Engineer: How does a small protein grip a site that mixes an exposed strand edge, hydrophobic side chains and charged loops? The target is Golgi-associated plant pathogenesis-related protein 1 from Neopterygii.

Target sequence: MGKSASKQFAEEVLRTHNEYRKKHQAPPLKLSSKLSREASRYAESLASTRILKHSVESSRGSCGENLAWASYDQPGKDVVDRWYDEVKQYNFNRPGFSSGTGHFTAMVWKSSNKLGIGKAIASDGSSFVVARYFPAGNITNQGHFENNVLPAKTAAPTS

Starting 66-residue minibinder: MSLLERLFNKFREKNYEEFKKRGIAVSFNQNEEGGELTEDAKTEEDKKRAEELFKEFWEELEREKQ

Predicted complex (target, then binder):
Amino acid sequence: MGKSASKQFAEEVLRTHNEYRKKHQAPPLKLSSKLSREASRYAESLASTRILKHSVESSRGSCGENLAWASYDQPGKDVVDRWYDEVKQYNFNRPGFSSGTGHFTAMVWKSSNKLGIGKAIASDGSSFVVARYFPAGNITNQGHFENNVLPAKTAAPTS
Amino acid sequence: MSLLERLFNKFREKNYEEFKKRGIAVSFNQNEEGGELTEDAKTEEDKKRAEELFKEFWEELEREKQ
Repeated sequence: MGKSASKQFAEEVLRTHNEYRKKHQAPPLKLSSKLSREASRYAESLASTRILKHSVESSRGSCGENLAWASYDQPGKDVVDRWYDEVKQYNFNRPGFSSGTGHFTAMVWKSSNKLGIGKAIASDGSSFVVARYFPAGNITNQGHFENNVLPAKTAAPTS
Repeated sequence: MSLLERLFNKFREKNYEEFKKRGIAVSFNQNEEGGELTEDAKTEEDKKRAEELFKEFWEELEREKQ
């Protein structure tokens, strides 16, 4: 992956995240070079084996992690839109983890402030995308979801 | 690797040509119950085909949990 193409991808993913985070009253994420290098190395590992699985780092809680795979090279906006679409299943009147919402809640988690992005293309043309969030979100202890996954500010614009 | 991860990777390889034909995309996220997967595709027609294809996957996952 060329340097300018990977930078453009990461910037698109960051921008789309921050557009959605603004709707949900979360401060913008900042792209972390270190977290992105780690995410990129992991994406390359996934592409070399073509096995989609969560990392040890995310499993032990060192960071949040969203993964995406597609049989084709996918635009960053499409990846983030797919994760965000889970907002349709989230019940803001009963905050907490629920099936089919975990990608959305990770990306809008208020207290997360850094984003790392990596993408790799496998030899068959499929793509692996790794997003990492720091500090990790989706903490199920009482109070954390309600404080970190806020309702969207949905105004009905006149134009 | 979780059960979901093992079954998905096997399922995708078994059905690889259909995944390519339909332009299928998936997302993984960790949850307290062992992970979460969602599927998607580029067009509405292919979204329907992906949903039909993944019925087999979800049924297998349920069988393996028992």

Analyst: It has to satisfy backbone hydrogen bonds while covering nonpolar surface. The binder's first strand pairs with target L67 and W69, and its first helix lies along target R50 to H54. All structures and outcomes here are computed, not measured.

Engineer: What's the effect of R12Y, in the first helix?

Analyst: Negative, and strongly so in the prediction. R12 hydrogen-bonds to the backbone of target R50 and rests against target W69. Tyrosine keeps the W69 contact but bonds to target D124 instead, apparently a poor substitute.

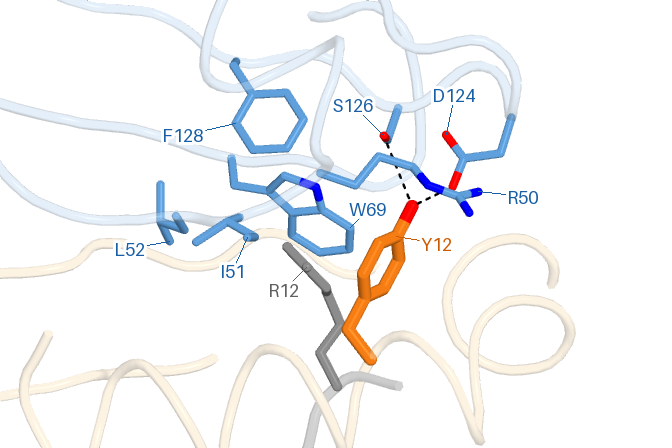
R12Y, with the old side chain gray, the new one orange, and target residues including R50, W69 and D124 blue. In every panel, a dashed line is a polar contact in that particular model; only those that persist from model to model count as bonds in the text.

Engineer: Is E5N, earlier in that helix, bad news for binding?

Analyst: Yes, predicted binding suffers badly. E5 lies against target K53 and bonds to the backbone of target H54. The shorter asparagine bonds to target L52's backbone instead, and binder M1 loses K53. Glutamate's reach may matter.

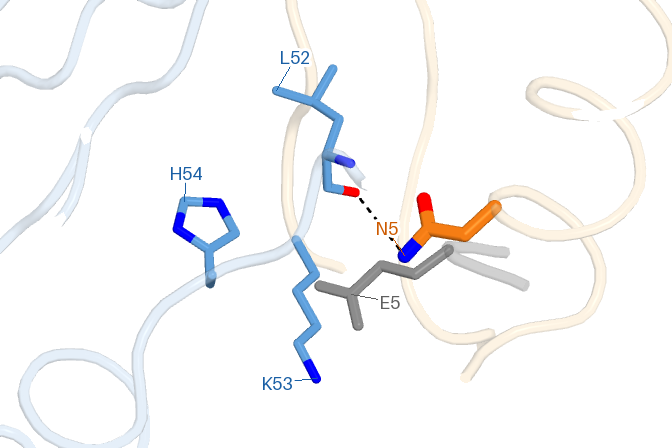
E5N beside target L52, K53 and H54.

Engineer: What does E33F, in the loop between the strands, do to affinity?

Analyst: It raises predicted affinity. E33 has no steady partner, whereas phenylalanine meets target T140, plausibly burying more surface. Elsewhere, binder Y16 gains target W69 and binder F28 gains target K53, while binder F19 and I24 lose hydrogen bonds to target S71. This variant becomes the parent sequence, the base for further changes.

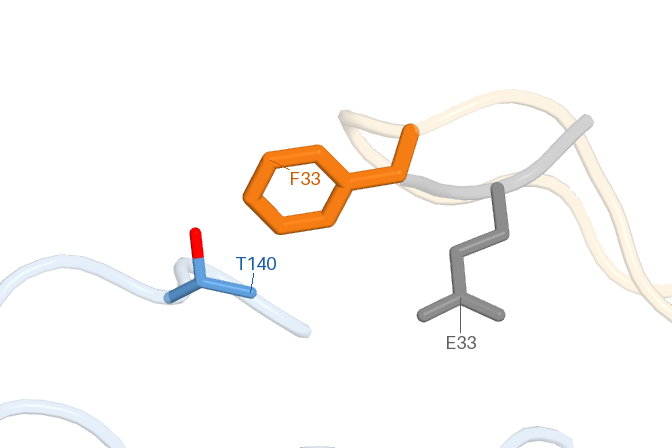
E33F beside target T140.

Engineer: Would F19N, in the first helix, hurt how the binder sticks?

Analyst: Yes, it's predicted to hurt greatly. F19 sits against target W69, and a small polar amide probably cannot replace that ring contact. The variant has no reliable modelled placement, so its contacts are unknown.

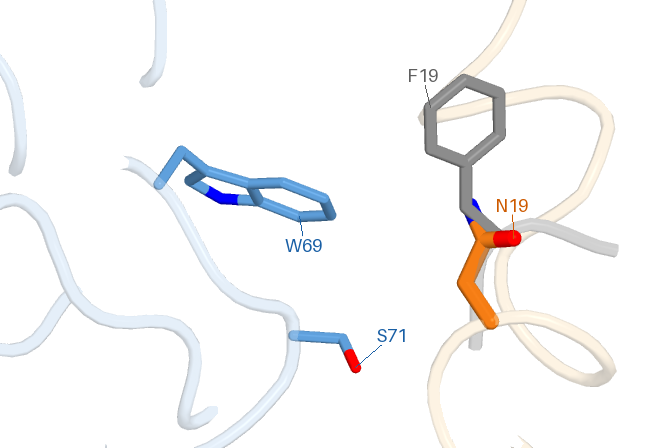
F19N near target W69 and S71.

Engineer: What happens to binding with A25V, on the first strand?

Analyst: It likely goes up. In the parent sequence, alanine touches only target R82, while valine reaches A70 and Y72 too, though binder K42 loses Y72. A branched side chain suits a strand and seems to fill this space better. A25V joins the parent sequence.

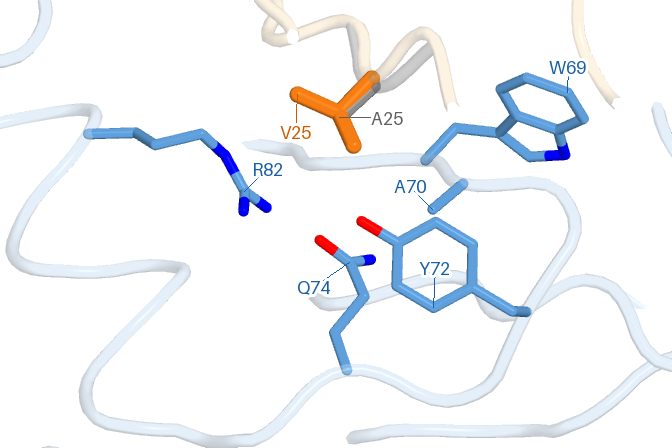
A25V among target A70, Y72 and R82.

Engineer: What's the effect of G23D, in the loop before that strand?

Analyst: Neutral, as predicted. Glycine grazes target Y72, aspartate makes fuller contact, and binder K42 regains that ring. The added contacts bring no evident benefit, so glycine stays.

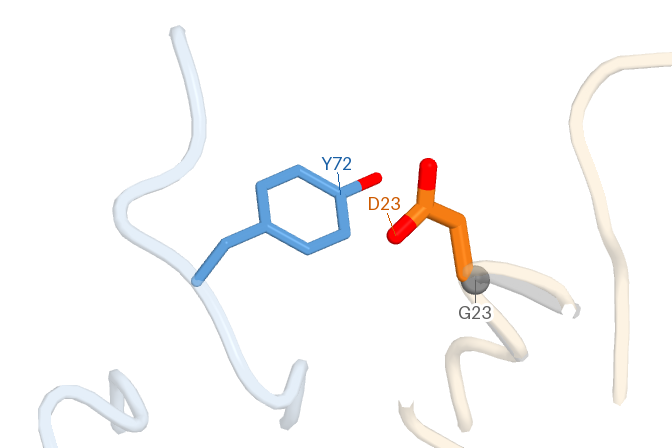
G23D beside target Y72.

Engineer: Is Y16N, in the first helix, bad news?

Analyst: Yes, modelled binding suffers. Y16 leans on target W69 and hydrogen-bonds to target D124, while asparagine only brushes D124. Binder F19 and I24 recover bonds to target S71, but these seemingly cannot replace the ring and its hydroxyl.

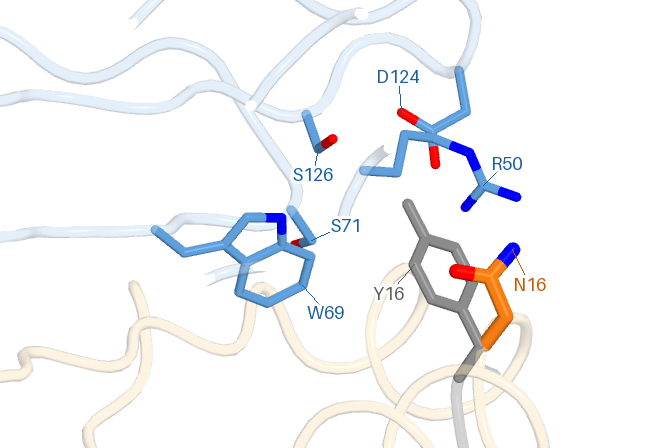
Y16N near target W69, S71 and D124.

Engineer: What does F19Y do to affinity?

Analyst: It sharply lowers predicted affinity. Tyrosine still meets target W69, and its backbone bonds to target S71, while binder Y16 shifts off W69 toward target D124. The extra hydroxyl may disturb this aromatic cluster, though the contacts hardly explain so large a loss.

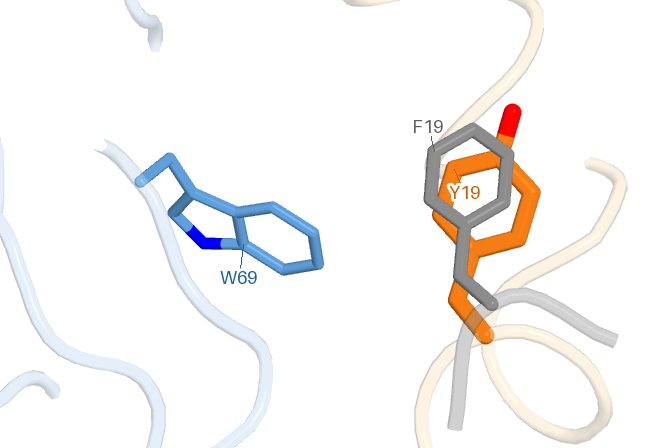
F19Y beside target W69.

Engineer: Would F33Y, back in the loop between the strands, hurt?

Analyst: No, likely no real effect. Both rings rest on target T140, and the hydroxyl finds no new partner. The parent sequence keeps F33.

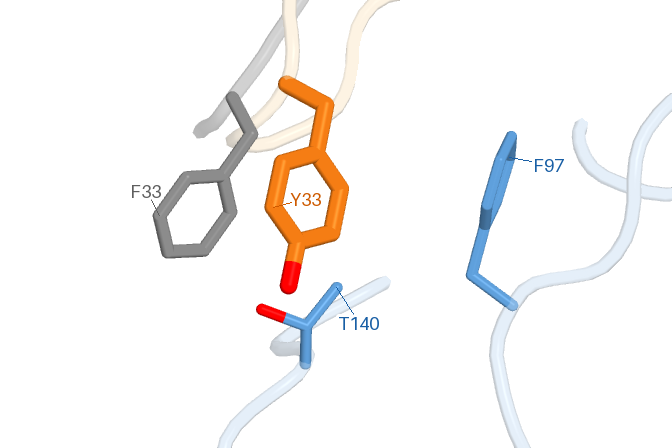
F33Y near target F97 and T140.

Engineer: What happens to binding with F28M, on the first strand?

Analyst: It's expected to go up. Methionine keeps phenylalanine's contacts with target L52, H54 and L67, and the backbone bonds to target L67 and H103. Contact with target K53 disappears, as does a hydrogen bond each from binder N29 and Q30. Those losses don't explain a gain, but a flexible chain may fit more comfortably. F28M is carried forward.

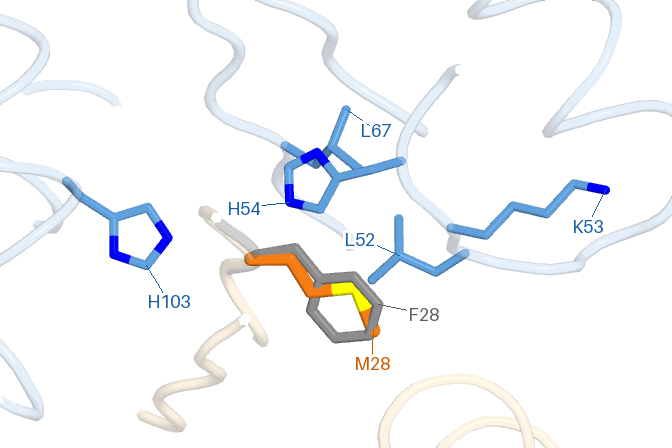
F28M among target L52, K53, H54, L67 and H103.

Engineer: What's the effect of V25K?

Analyst: Negative, by a wide predicted margin. Valine nestles among target A70, Y72 and R82. Lysine would bring a long, positive side chain near that arginine, so repulsion or crowding is plausible, but how this variant docks is uncertain.

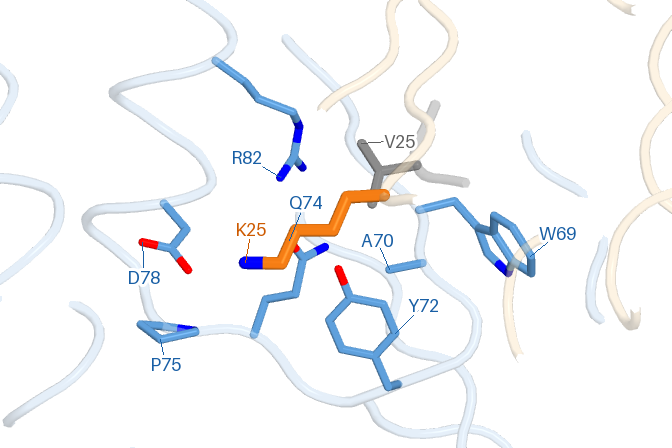
V25K laid onto the parent sequence's pose, near target A70, Y72 and R82.

Engineer: Is I24T, just before the first strand, bad news?

Analyst: Yes, computed binding suffers severely. Isoleucine only skims target W69 and A70, whereas threonine contacts W69 and makes backbone bonds to target S71. However, binder E13 loses its salt bridge to target R50, and binder Y16 leaves W69. The cost may lie in that wider rearrangement.

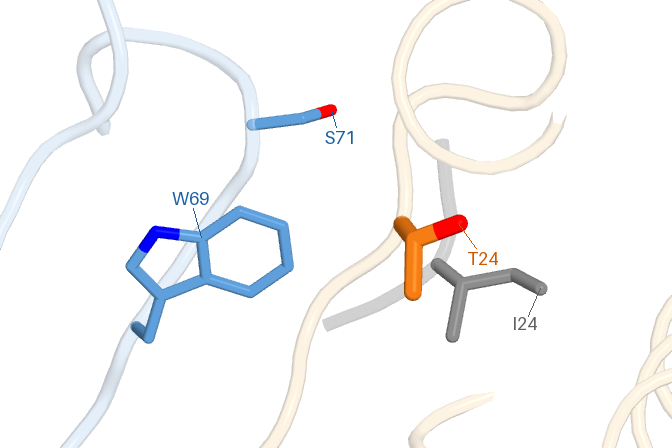
I24T near target W69 and S71.

Engineer: What does F19H do to affinity?

Analyst: It lowers predicted affinity steeply. Phenylalanine's contact with target W69 gives way to a pose too uncertain to interpret. Histidine, tyrosine and asparagine are all more polar, suggesting that this position needs a nonpolar ring.

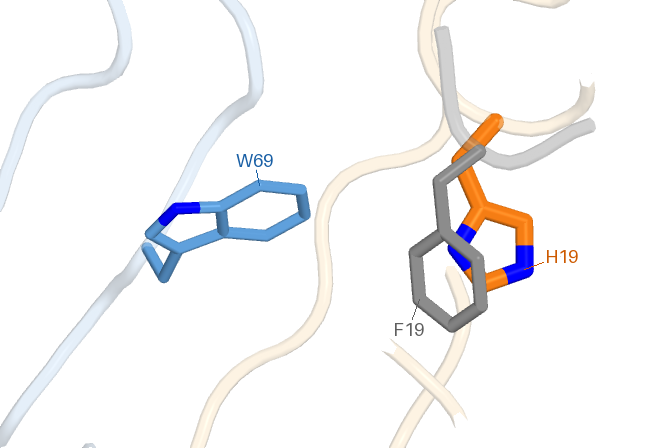
F19H beside target W69.

Engineer: Would F33L hurt how the binder sticks?

Analyst: No, little difference is expected. Leucine covers target T140 as phenylalanine does, so aromaticity seems unnecessary here. F33 stays.

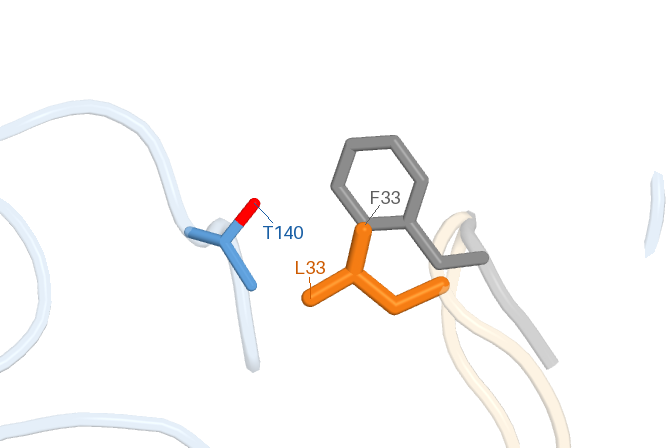
F33L beside target T140.

Engineer: What happens with V26L, on the first strand?

Analyst: Binding likely goes down. Both residues pair with the backbone of target W69, and leucine also presses against that residue. It may crowd the tryptophan, or support the strand less well than valine.

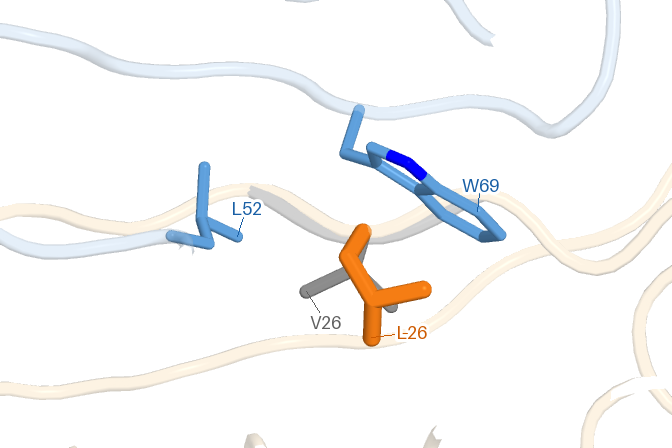
V26L near target L52 and W69.

Engineer: What's the effect of K42G, in the loop after the second strand?

Analyst: Neutral, by prediction. Lysine now scarcely reaches target Y72, and glycine has no lasting contact, so there is probably little to lose. The change isn't kept.

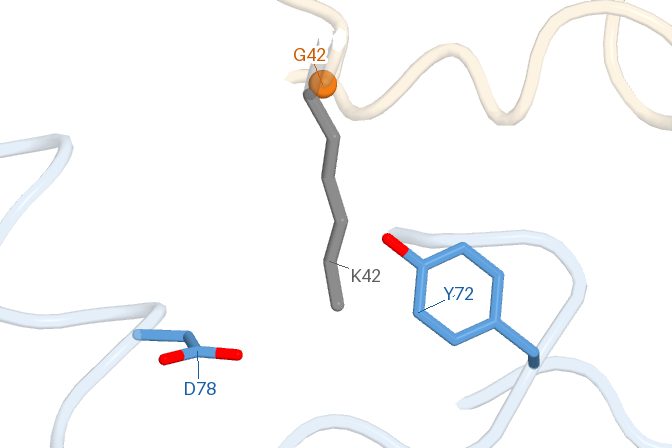
K42G near target Y72 and D78.

Engineer: Is D40Y, on the second strand, bad news?

Analyst: No, the prediction is neutral. Either side chain lies against target R82, suggesting that the negative charge is dispensable. D40 stays.

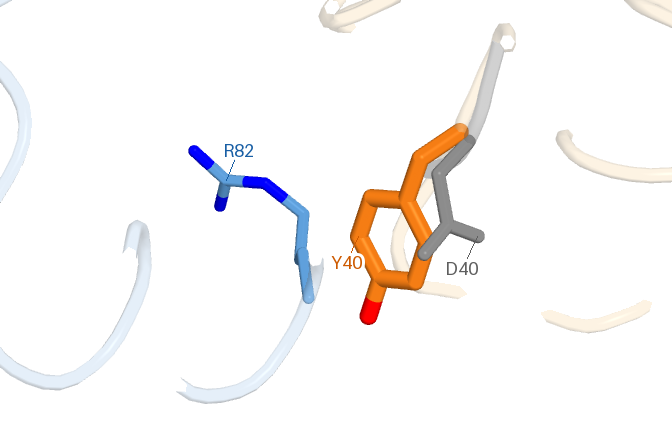
D40Y beside target R82.

Engineer: Which design comes out best overall?

Analyst: The one carrying E33F, A25V and F28M. It is predicted to bind far better than the start, with a confidently modelled interface.

Final sequence: MSLLERLFNKFREKNYEEFKKRGIVVSMNQNEFGGELTEDAKTEEDKKRAEELFKEFWEELEREKQ

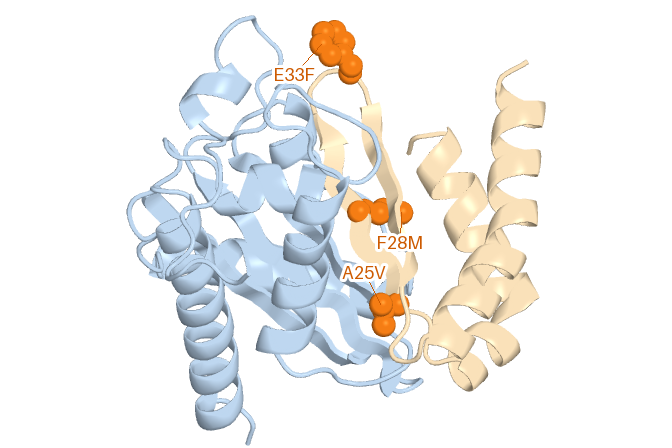
The final complex, with the target pale blue, the binder pale orange, and the side chains from A25V, F28M and E33F as orange spheres.

Engineer: So what does this target want from a binder?

Analyst: The predictions favor a strand whose positions 26 and 28 pair with the backbone of target W69 and L67, with binder S27 and N29 adding hydrogen bonds. On that strand they prefer compact valines at 25 and 26 and flexible methionine at 28. Binder position 33 benefits from a sizeable uncharged side chain against target T140, with phenylalanine, tyrosine and leucine about equal.

On the binder's helix, they favor F19 and Y16 around target W69, plus the long side chains of E5 and R12 reaching the target's backbone. Binder positions 23, 40 and 42 each tolerate the one change tried.

They disfavor more polar residues at binder positions 19 and 24, shortening to asparagine at 5 or 16, tyrosine at 12, lysine at 25 and leucine at 26. Extra contacts alone are a poor guide: every variant that regains bonds to target S71 also loses the contact between binder position 16 and target W69, and is predicted to bind less well.